Minibinder variants against a bacterial glutathione S-transferase-like protein

The target was a bacterial glutathione S-transferase-like protein with the sequence: MPILWSFRRCPYAMRARLAIDASQQQVELREILLRDKPDRFIAVSPKATVPVLQCDEGKIIEESRDIMFWALKRNDPEGWLDIWRQNPAYVTAFLDRLDGAFKTNLDRYKYASRYDADAALKHRDAGVVFIAELDNILAQKPALSGDRLGVLDFACLPFIRQFRIADSMWFDKQNWLALHKWLQTFLTSSRFERVMKKYSPWHEGEQGVDFP

The starting minibinder had the sequence: SAIEKLLKALELTEEEKEELLKKALDEISPLVPEEFKEAAKNIMKAFKENMDEAYKYLKEANDSTIDEKLDQLDNIVYGVFYMIQKYNPDFKFQ

Folding the sequences together gives this model.
Amino acid sequence: MPILWSFRRCPYAMRARLAIDASQQQVELREILLRDKPDRFIAVSPKATVPVLQCDEGKIIEESRDIMFWALKRNDPEGWLDIWRQNPAYVTAFLDRLDGAFKTNLDRYKYASRYDADAALKHRDAGVVFIAELDNILAQKPALSGDRLGVLDFACLPFIRQFRIADSMWFDKQNWLALHKWLQTFLTSSRFERVMKKYSPWHEGEQGVDFP
Amino acid sequence: SAIEKLLKALELTEEEKEELLKKALDEISPLVPEEFKEAAKNIMKAFKENMDEAYKYLKEANDSTIDEKLDQLDNIVYGVFYMIQKYNPDFKFQ
């Protein structure tokens, strides 16, 4: 059984859990604390960042995007990869923008927000360019991935949630009607509830949790 | 549970809160070069104020709001390391 090293609230780890849930892949989930990482986890992945998938054949997958595609290429009953199969270049470019410039501005915004207001606002404004593009897409289509939620939606949702948490009062006042509905539908979904279930931190010698 | 342990820690007396803050300041202060000492003081003042706010929010948290409050606490803590790196680019966050 593959082993997923995860931190419950990490948005990258959340992407992996979302794709594994949707693909019906079975993994042993090992919850960790970022301030108390097990020696076994560090030995498997010296970068020591979650998520990490330890495959049965010994392959180590350290990027959340690659874990999503690993799960969905094995089984995709909800068609999350349909958009990727139709236009792989578009999906790659979209995910590169999300994981690149947007993620950088998200981190700088949320970490500076309580210490350096001018820096935080500059990074918020840069992140808003991407968020406004998402809202424009969602005003015209039911989902970022097309007619239904798919890989682009679930790659974004954990990070848009984090962008909102940085200043939820400000975020909730923005005139992004389609994006707000899209985000709120996710946050109240049974899928979100399942992948945000609490698990005790894993320690050496313990059995992990069967996931999903 | 880890949440219950955190909530119990929030029942600290003012003296115990000051001791925890002093320990945090002592662990962070040596990581900032001397030429940035005034900036370090300002960072730690902001940290104290935000931690006091976070303790208040965590006391009011419930199952539906605890995740957001924990994420805000993480932003406060990791924000200190971000600010240290801004003033000392050679500092590595562990």

All structures and effects on binding were computed predictions, and none was measured.

The first variant carried Asn75Ser in helix 4 of the binder, where the asparagine lay against target Lys110. It was predicted to bind far more weakly than the starting design, which remained the current lead. The variant could not be placed reliably on the target, so its contacts were unknown. Serine is shorter than asparagine and may have failed to reach the lysine.

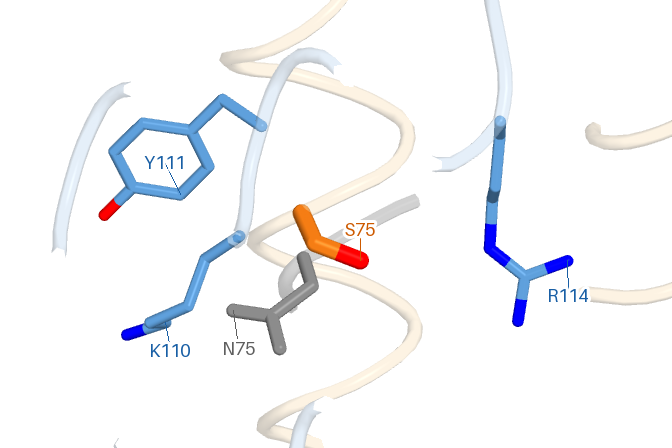
Asn75Ser is shown with target Lys110, Tyr111 and Arg114, with the old side chain in gray, the new one in orange and target residues in blue. Throughout, dashed lines are the polar contacts of just the one model drawn; some don't hold up in repeat predictions, and the text doesn't count them.

Val80Ala shortened a helix 4 side chain that rested on target Tyr115. Predicted affinity rose, and the variant became the current lead. Ala80 still touched Tyr115, and binder Glu68 gained a salt bridge with target Arg164. A methyl group may have fitted beside the aromatic ring more easily than branched valine, and alanine also generally favors a helical backbone.

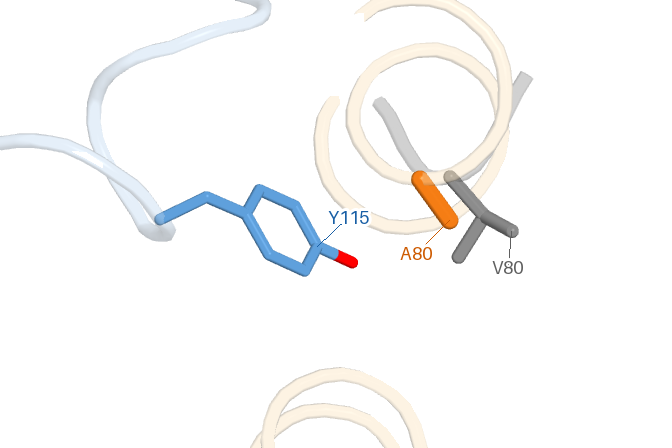
Val80Ala is shown beside target Tyr115.

Lys5Glu reversed the charge of a helix 1 residue that had no persistent contact with the target. The mutation was predicted to be tolerated, with no clear gain, and was not kept. Glu5 formed a salt bridge with target Lys198. Exposed ion pairs often contribute little because water competes for both charges, which may have been the case here.

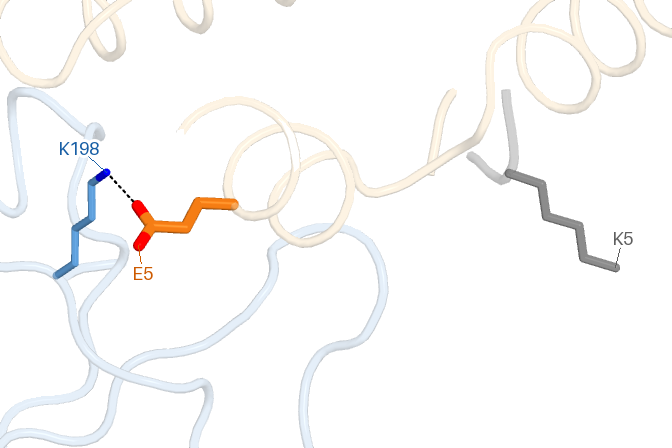
Lys5Glu is shown with target Lys198, with the earlier binder superimposed on the new pose.

In a binder loop, Glu11Gln removed the charge from a residue that only grazed target Arg35. Predicted affinity was essentially unchanged, and the current lead was retained. Gln11 made no lasting contact with the target, suggesting that the marginal interaction of the glutamate had contributed little in this design.

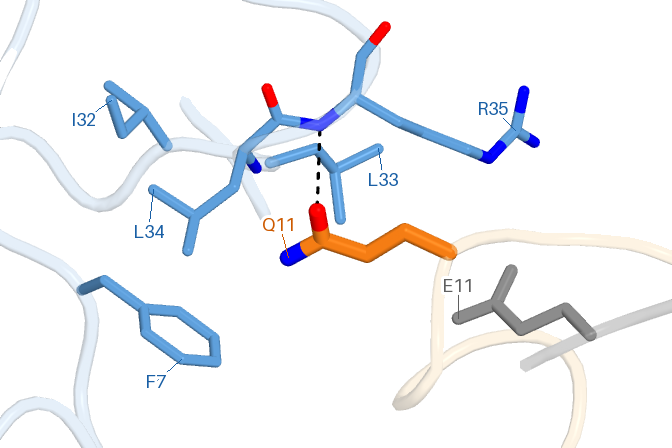
Glu11Gln is shown with target Phe7, Ile32, Leu33, Leu34 and Arg35, with the earlier binder superimposed on the new pose.

Ile43Met altered a helix 3 residue that sat against target Tyr115. The variant was expected to be a weaker binder and was set aside. Met43 still touched the tyrosine, so the contacts alone did not explain the decline. Flexible methionine may have supported the ring less well than the more rigid, branched isoleucine.

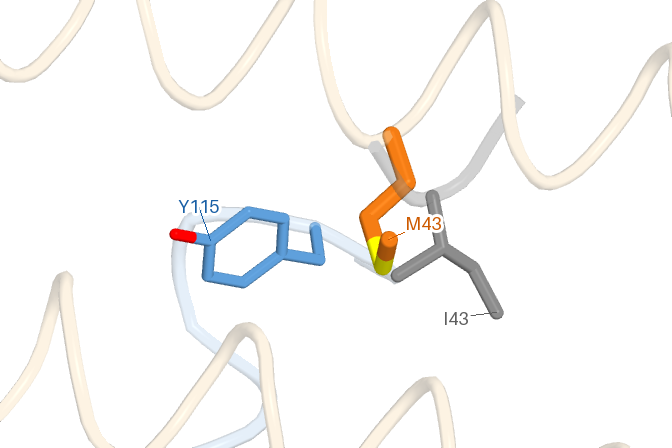
Ile43Met is shown next to target Tyr115.

Leu70Asn placed a polar amide in helix 4, where the leucine had leaned on target Arg9. The mutation was predicted to be severely damaging and was not carried forward. No dependable binding geometry emerged. Although arginine ends in a charged group, its hydrocarbon stem offers a nonpolar surface, which leucine probably covered better than asparagine could.

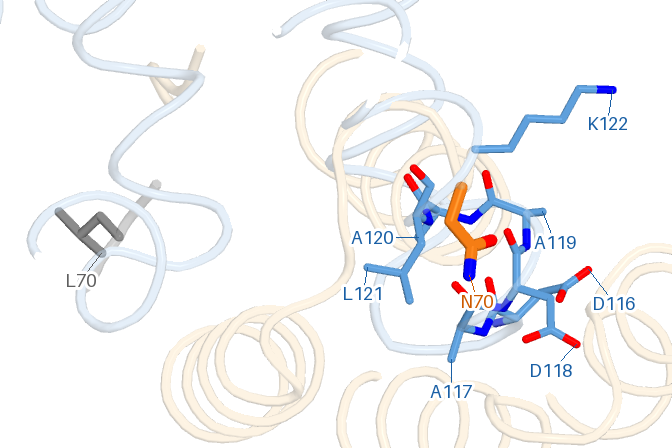
Leu70Asn is shown with the target stretch from Asp116 to Lys122, with the variant superimposed on the earlier design's pose.

The next variant combined Lys8Arg in helix 1 with Phe47Val in helix 3. Binder Lys8 had made only glancing contact with target Arg35, as had binder Phe47 with target Tyr115. The pair was predicted to destabilize the complex and was dropped. Arg8 of the binder found no regular partner. Val47 now lay against Tyr115 while binder Ile43 lost its contact with that ring, and binder Glu53 gained a salt bridge with target Arg114. The rearranged packing around the tyrosine may have been less favorable, but the effects of the two mutations could not be separated.

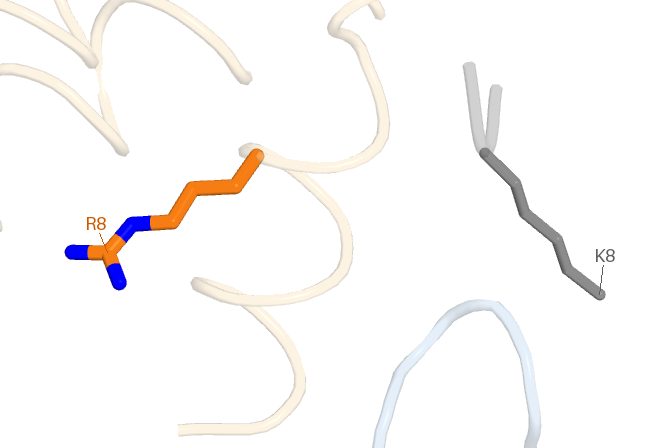
Lys8Arg is shown with the earlier binder superimposed on the new pose and no target residue near enough to be drawn.

Tyr78Glu replaced a helix 4 aromatic residue that contacted target Tyr111. Predicted affinity stayed about the same, and the mutation was not adopted. Glu78 maintained the contact with Tyr111, while binder Glu68 lost its salt bridge with target Arg164. An aromatic ring thus appeared dispensable here, perhaps because the methylene groups of glutamate supplied enough packing surface.

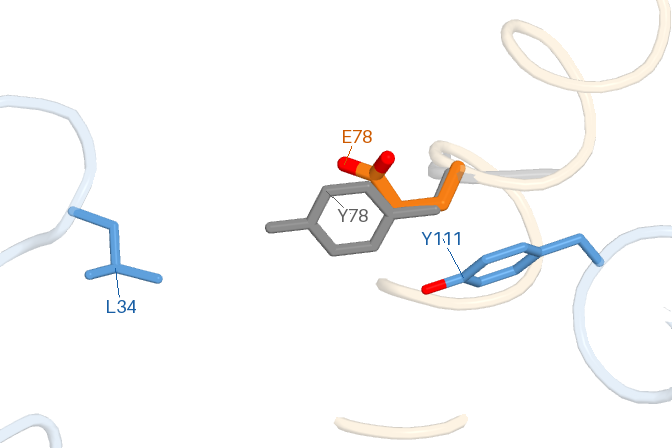
Tyr78Glu is shown with target Leu34 and Tyr111.

Leu70Asp and Ala80Val were introduced together in helix 4, at positions that touched target Arg9 and Tyr115, respectively. This variant was expected to be a much weaker binder, and the current lead stood. Its position on the target was uncertain. Both mutations could have contributed, since valine had already fared worse than alanine at position 80, and aspartate, like asparagine, removed nonpolar surface from position 70. A negative charge near Arg9 was apparently not enough to compensate.

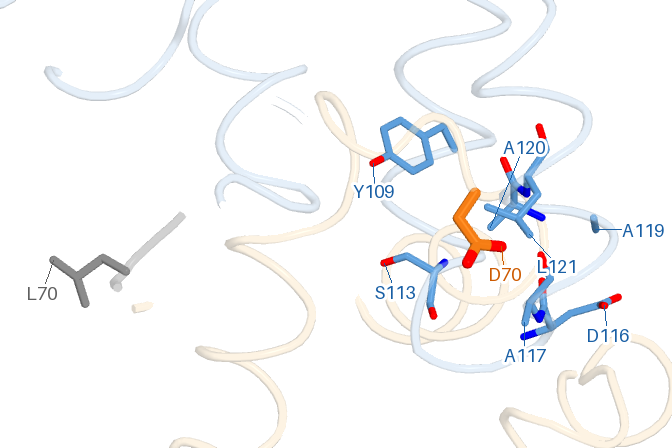
Leu70Asp is shown with target residues including Tyr109, Ser113, Asp116 and Leu121, with the variant superimposed on the earlier design's pose.

Lys8Tyr put an aromatic ring in helix 1, in place of the lysine that brushed target Arg35. The variant was predicted to bind far more tightly and became the current lead, now carrying Tyr8 and Ala80. Tyr8 made a fuller packing contact with Arg35. A tyrosine ring can lie along an arginine side chain without the repulsion between two positive charges, which plausibly explained the gain. The earlier failure of arginine at binder position 8 to engage Arg35 fitted this reading.

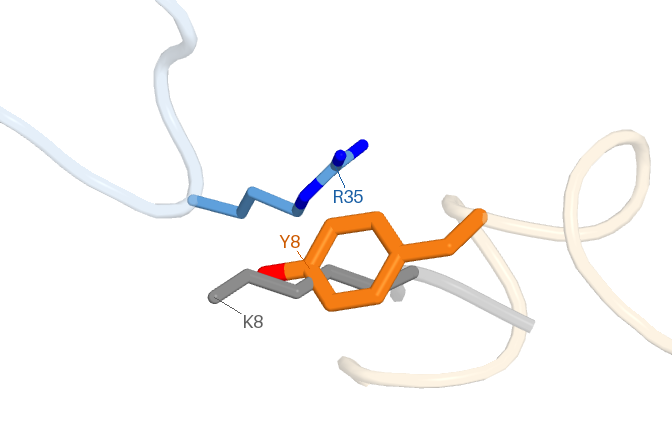
Lys8Tyr is shown with target Arg35, with the earlier binder superimposed on the new pose.

Lys5Glu was then tested in the design containing Tyr8, where binder Lys5 again lacked a consistent target partner. Predicted affinity fell sharply, and the mutation was rejected. Glu5 made no sustained contact either, and the salt bridge with target Lys198 seen previously was absent. The contacts did not account for the size of the loss, but the result showed that a mutation tolerated in one background could be costly in another.

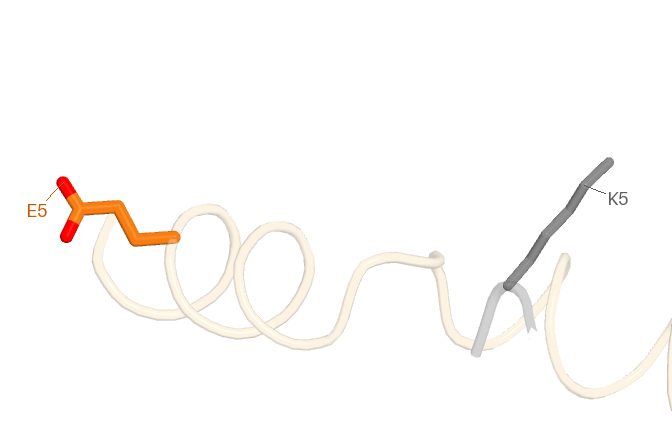
Lys5Glu is shown with the earlier binder overlaid on the new pose and no target residue within drawing distance.

Ala80Val, on its own, restored the starting residue where the helix 4 alanine met target Tyr115. It was predicted to destabilize the complex substantially, so Ala80 was kept. Despite its greater size, Val80 did not hold a stable contact with the target. Its branched side chain may have kept the helix from settling against Tyr115, in agreement with the earlier preference for alanine.

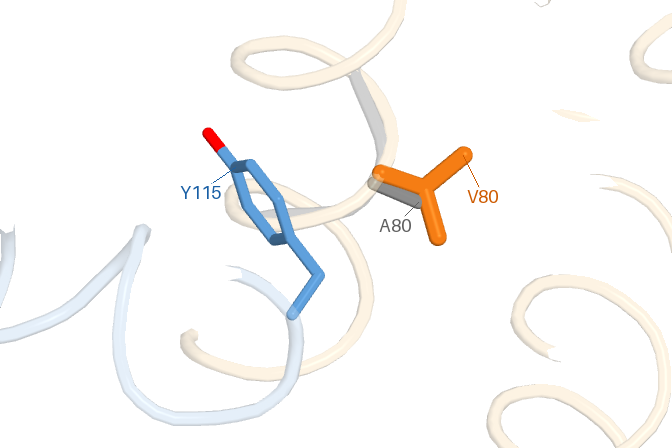
Ala80Val is shown beside target Tyr115.

Another variant paired Ile43Phe in helix 3 with Asp74Phe in helix 4. The isoleucine had contacted target Tyr115, and the aspartate had formed a salt bridge with target Arg9. The combination was predicted to be highly damaging and was discarded. No trustworthy arrangement of the complex was obtained. Loss of the ion pair and crowding near Tyr115 were both plausible causes, and neither was tested alone.

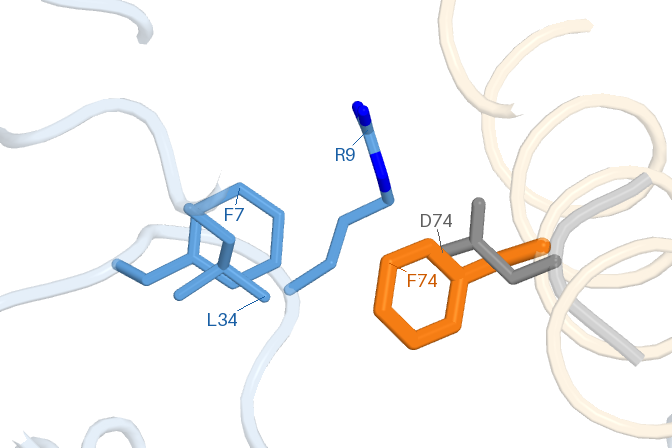
Asp74Phe is shown with target Phe7, Arg9 and Leu34.

Ala46Lys introduced a long, charged side chain into helix 3, where the alanine adjoined target Tyr115. The variant was predicted to bind more weakly and did not replace the current lead. Lys46 kept the contact with Tyr115 and added a hydrogen bond to its backbone. However, binder Asn50 lost its hydrogen bond to target Arg114, and binder Glu11 lost a salt bridge that it made with target Arg35 in the current lead. The larger residue may have shifted the binder enough to cost more than the new bond supplied.

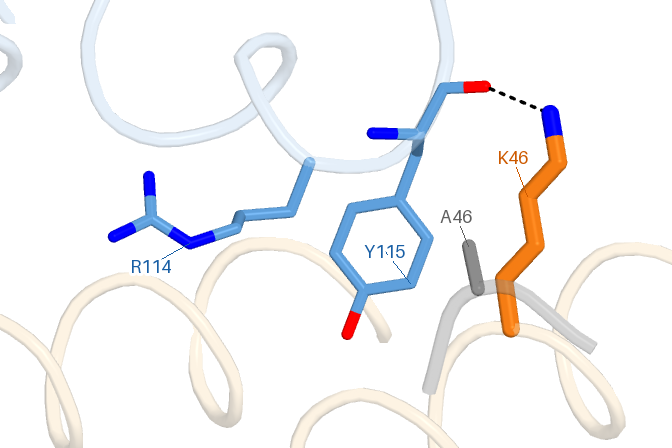
Ala46Lys is shown with target Arg114 and Tyr115.

Asp71Glu and Tyr82Met were combined in helix 4. Binder Asp71 had formed salt bridges with target Arg9 and Arg161 and touched target Ile165, while binder Tyr82 had lain across target Arg108 and Tyr111. Predicted affinity fell steeply, and neither mutation was retained. Glu71 kept the Arg161 bridge and the Ile165 contact and hydrogen-bonded to target Gln162, but it touched Arg9 without forming an ion pair. Met82 reached only Tyr111, and binder Asp67 lost its packing against Arg9. The longer acid may have fitted poorly between the arginines, and methionine may have covered too little surface, although their shares of the loss were unresolved.

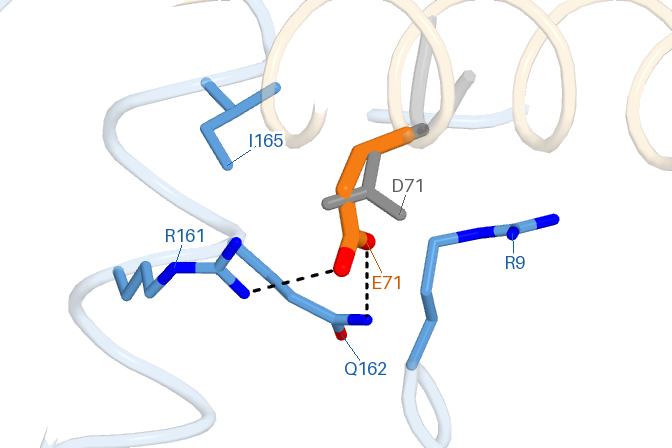
Asp71Glu is shown with target Arg9, Arg161, Gln162 and Ile165.

Tyr82Asp exchanged the same helix 4 ring, which spanned target Arg108 and Tyr111, for a short acidic group. The variant was expected to be a far weaker binder, leaving the current lead in place. Its binding mode could not be assigned with confidence. The position probably depended on broad aromatic packing, which a potential charge attraction to Arg108 could not replace.

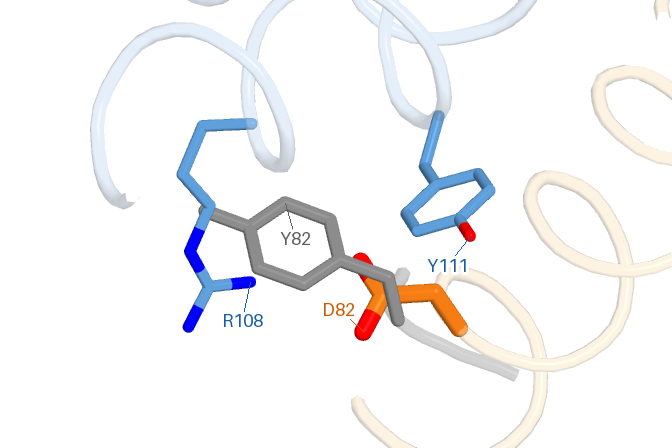
Tyr82Asp is shown with target Arg108 and Tyr111.

Lys5Glu in helix 1 was also combined with Pro30Ser in helix 2. Neither original residue was in regular contact with the target. Together the mutations were predicted to be advantageous, and the variant became the current lead. Glu5 lay against target Arg35 and formed a salt bridge with it, while binder Glu11 lost its own bridge to that arginine. Ser30 had no consistent target contact. Because Lys5Glu alone had been strongly unfavorable in the same background, Pro30Ser made the difference in the presence of Glu5. Replacing a helical proline may have relaxed the backbone and let helix 1 approach Arg35 differently, but Pro30Ser was not examined by itself.

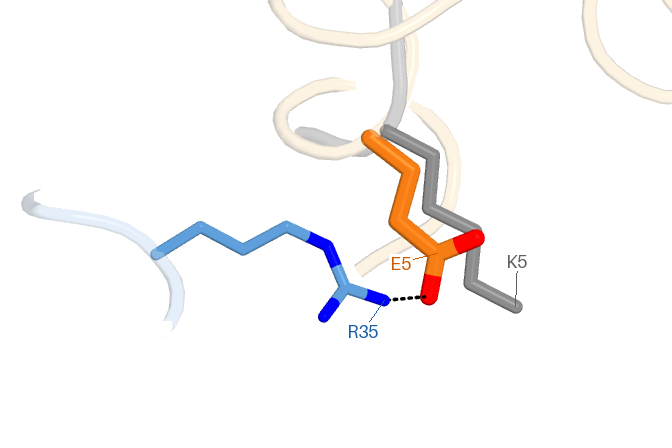
Lys5Glu is shown beside target Arg35.

This last variant was the best overall. It carried Lys5Glu, Lys8Tyr, Pro30Ser and Val80Ala, had a confidently modelled interface, and was predicted to bind far more tightly than the starting design.

Its sequence was: SAIEELLYALELTEEEKEELLKKALDEISSLVPEEFKEAAKNIMKAFKENMDEAYKYLKEANDSTIDEKLDQLDNIVYGAFYMIQKYNPDFKFQ

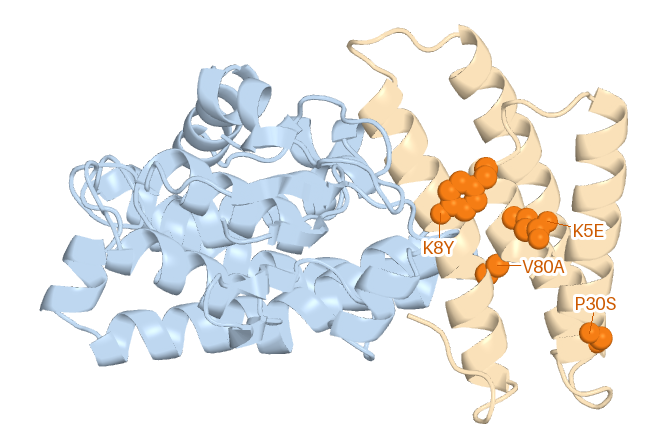
The whole final complex is shown with the target in pale blue, the binder in pale orange and the side chains that differ from the start as orange spheres.

Overall, the predictions favored a binder whose helix 4 met the target's arginines with both acidic and nonpolar groups. Binder Asp67 paired with target Arg8, Asp71 with target Arg9 and Arg161, and Asp74 with Arg9, although Asp67 was never varied and the other two were changed only in double mutants. Along the same helix, the preferred residues were hydrophobic Leu70 against target Arg9, Asn75 against target Lys110 and aromatic Tyr82 across target Arg108 and Tyr111. Binder position 78 accepted either tyrosine or glutamate.

Around target Tyr115, the predictions favored compact nonpolar packing, with isoleucine at binder position 43 and alanine at positions 46 and 80. At target Arg35 they favored tyrosine at binder position 8, joined by Glu5 only when Ser30 was also present. The changes to avoid, on this computed evidence, were short polar residues at binder positions 70 and 82, serine at 75, and longer or bulkier side chains around Tyr115. A new salt bridge or hydrogen bond did not by itself ensure higher predicted affinity.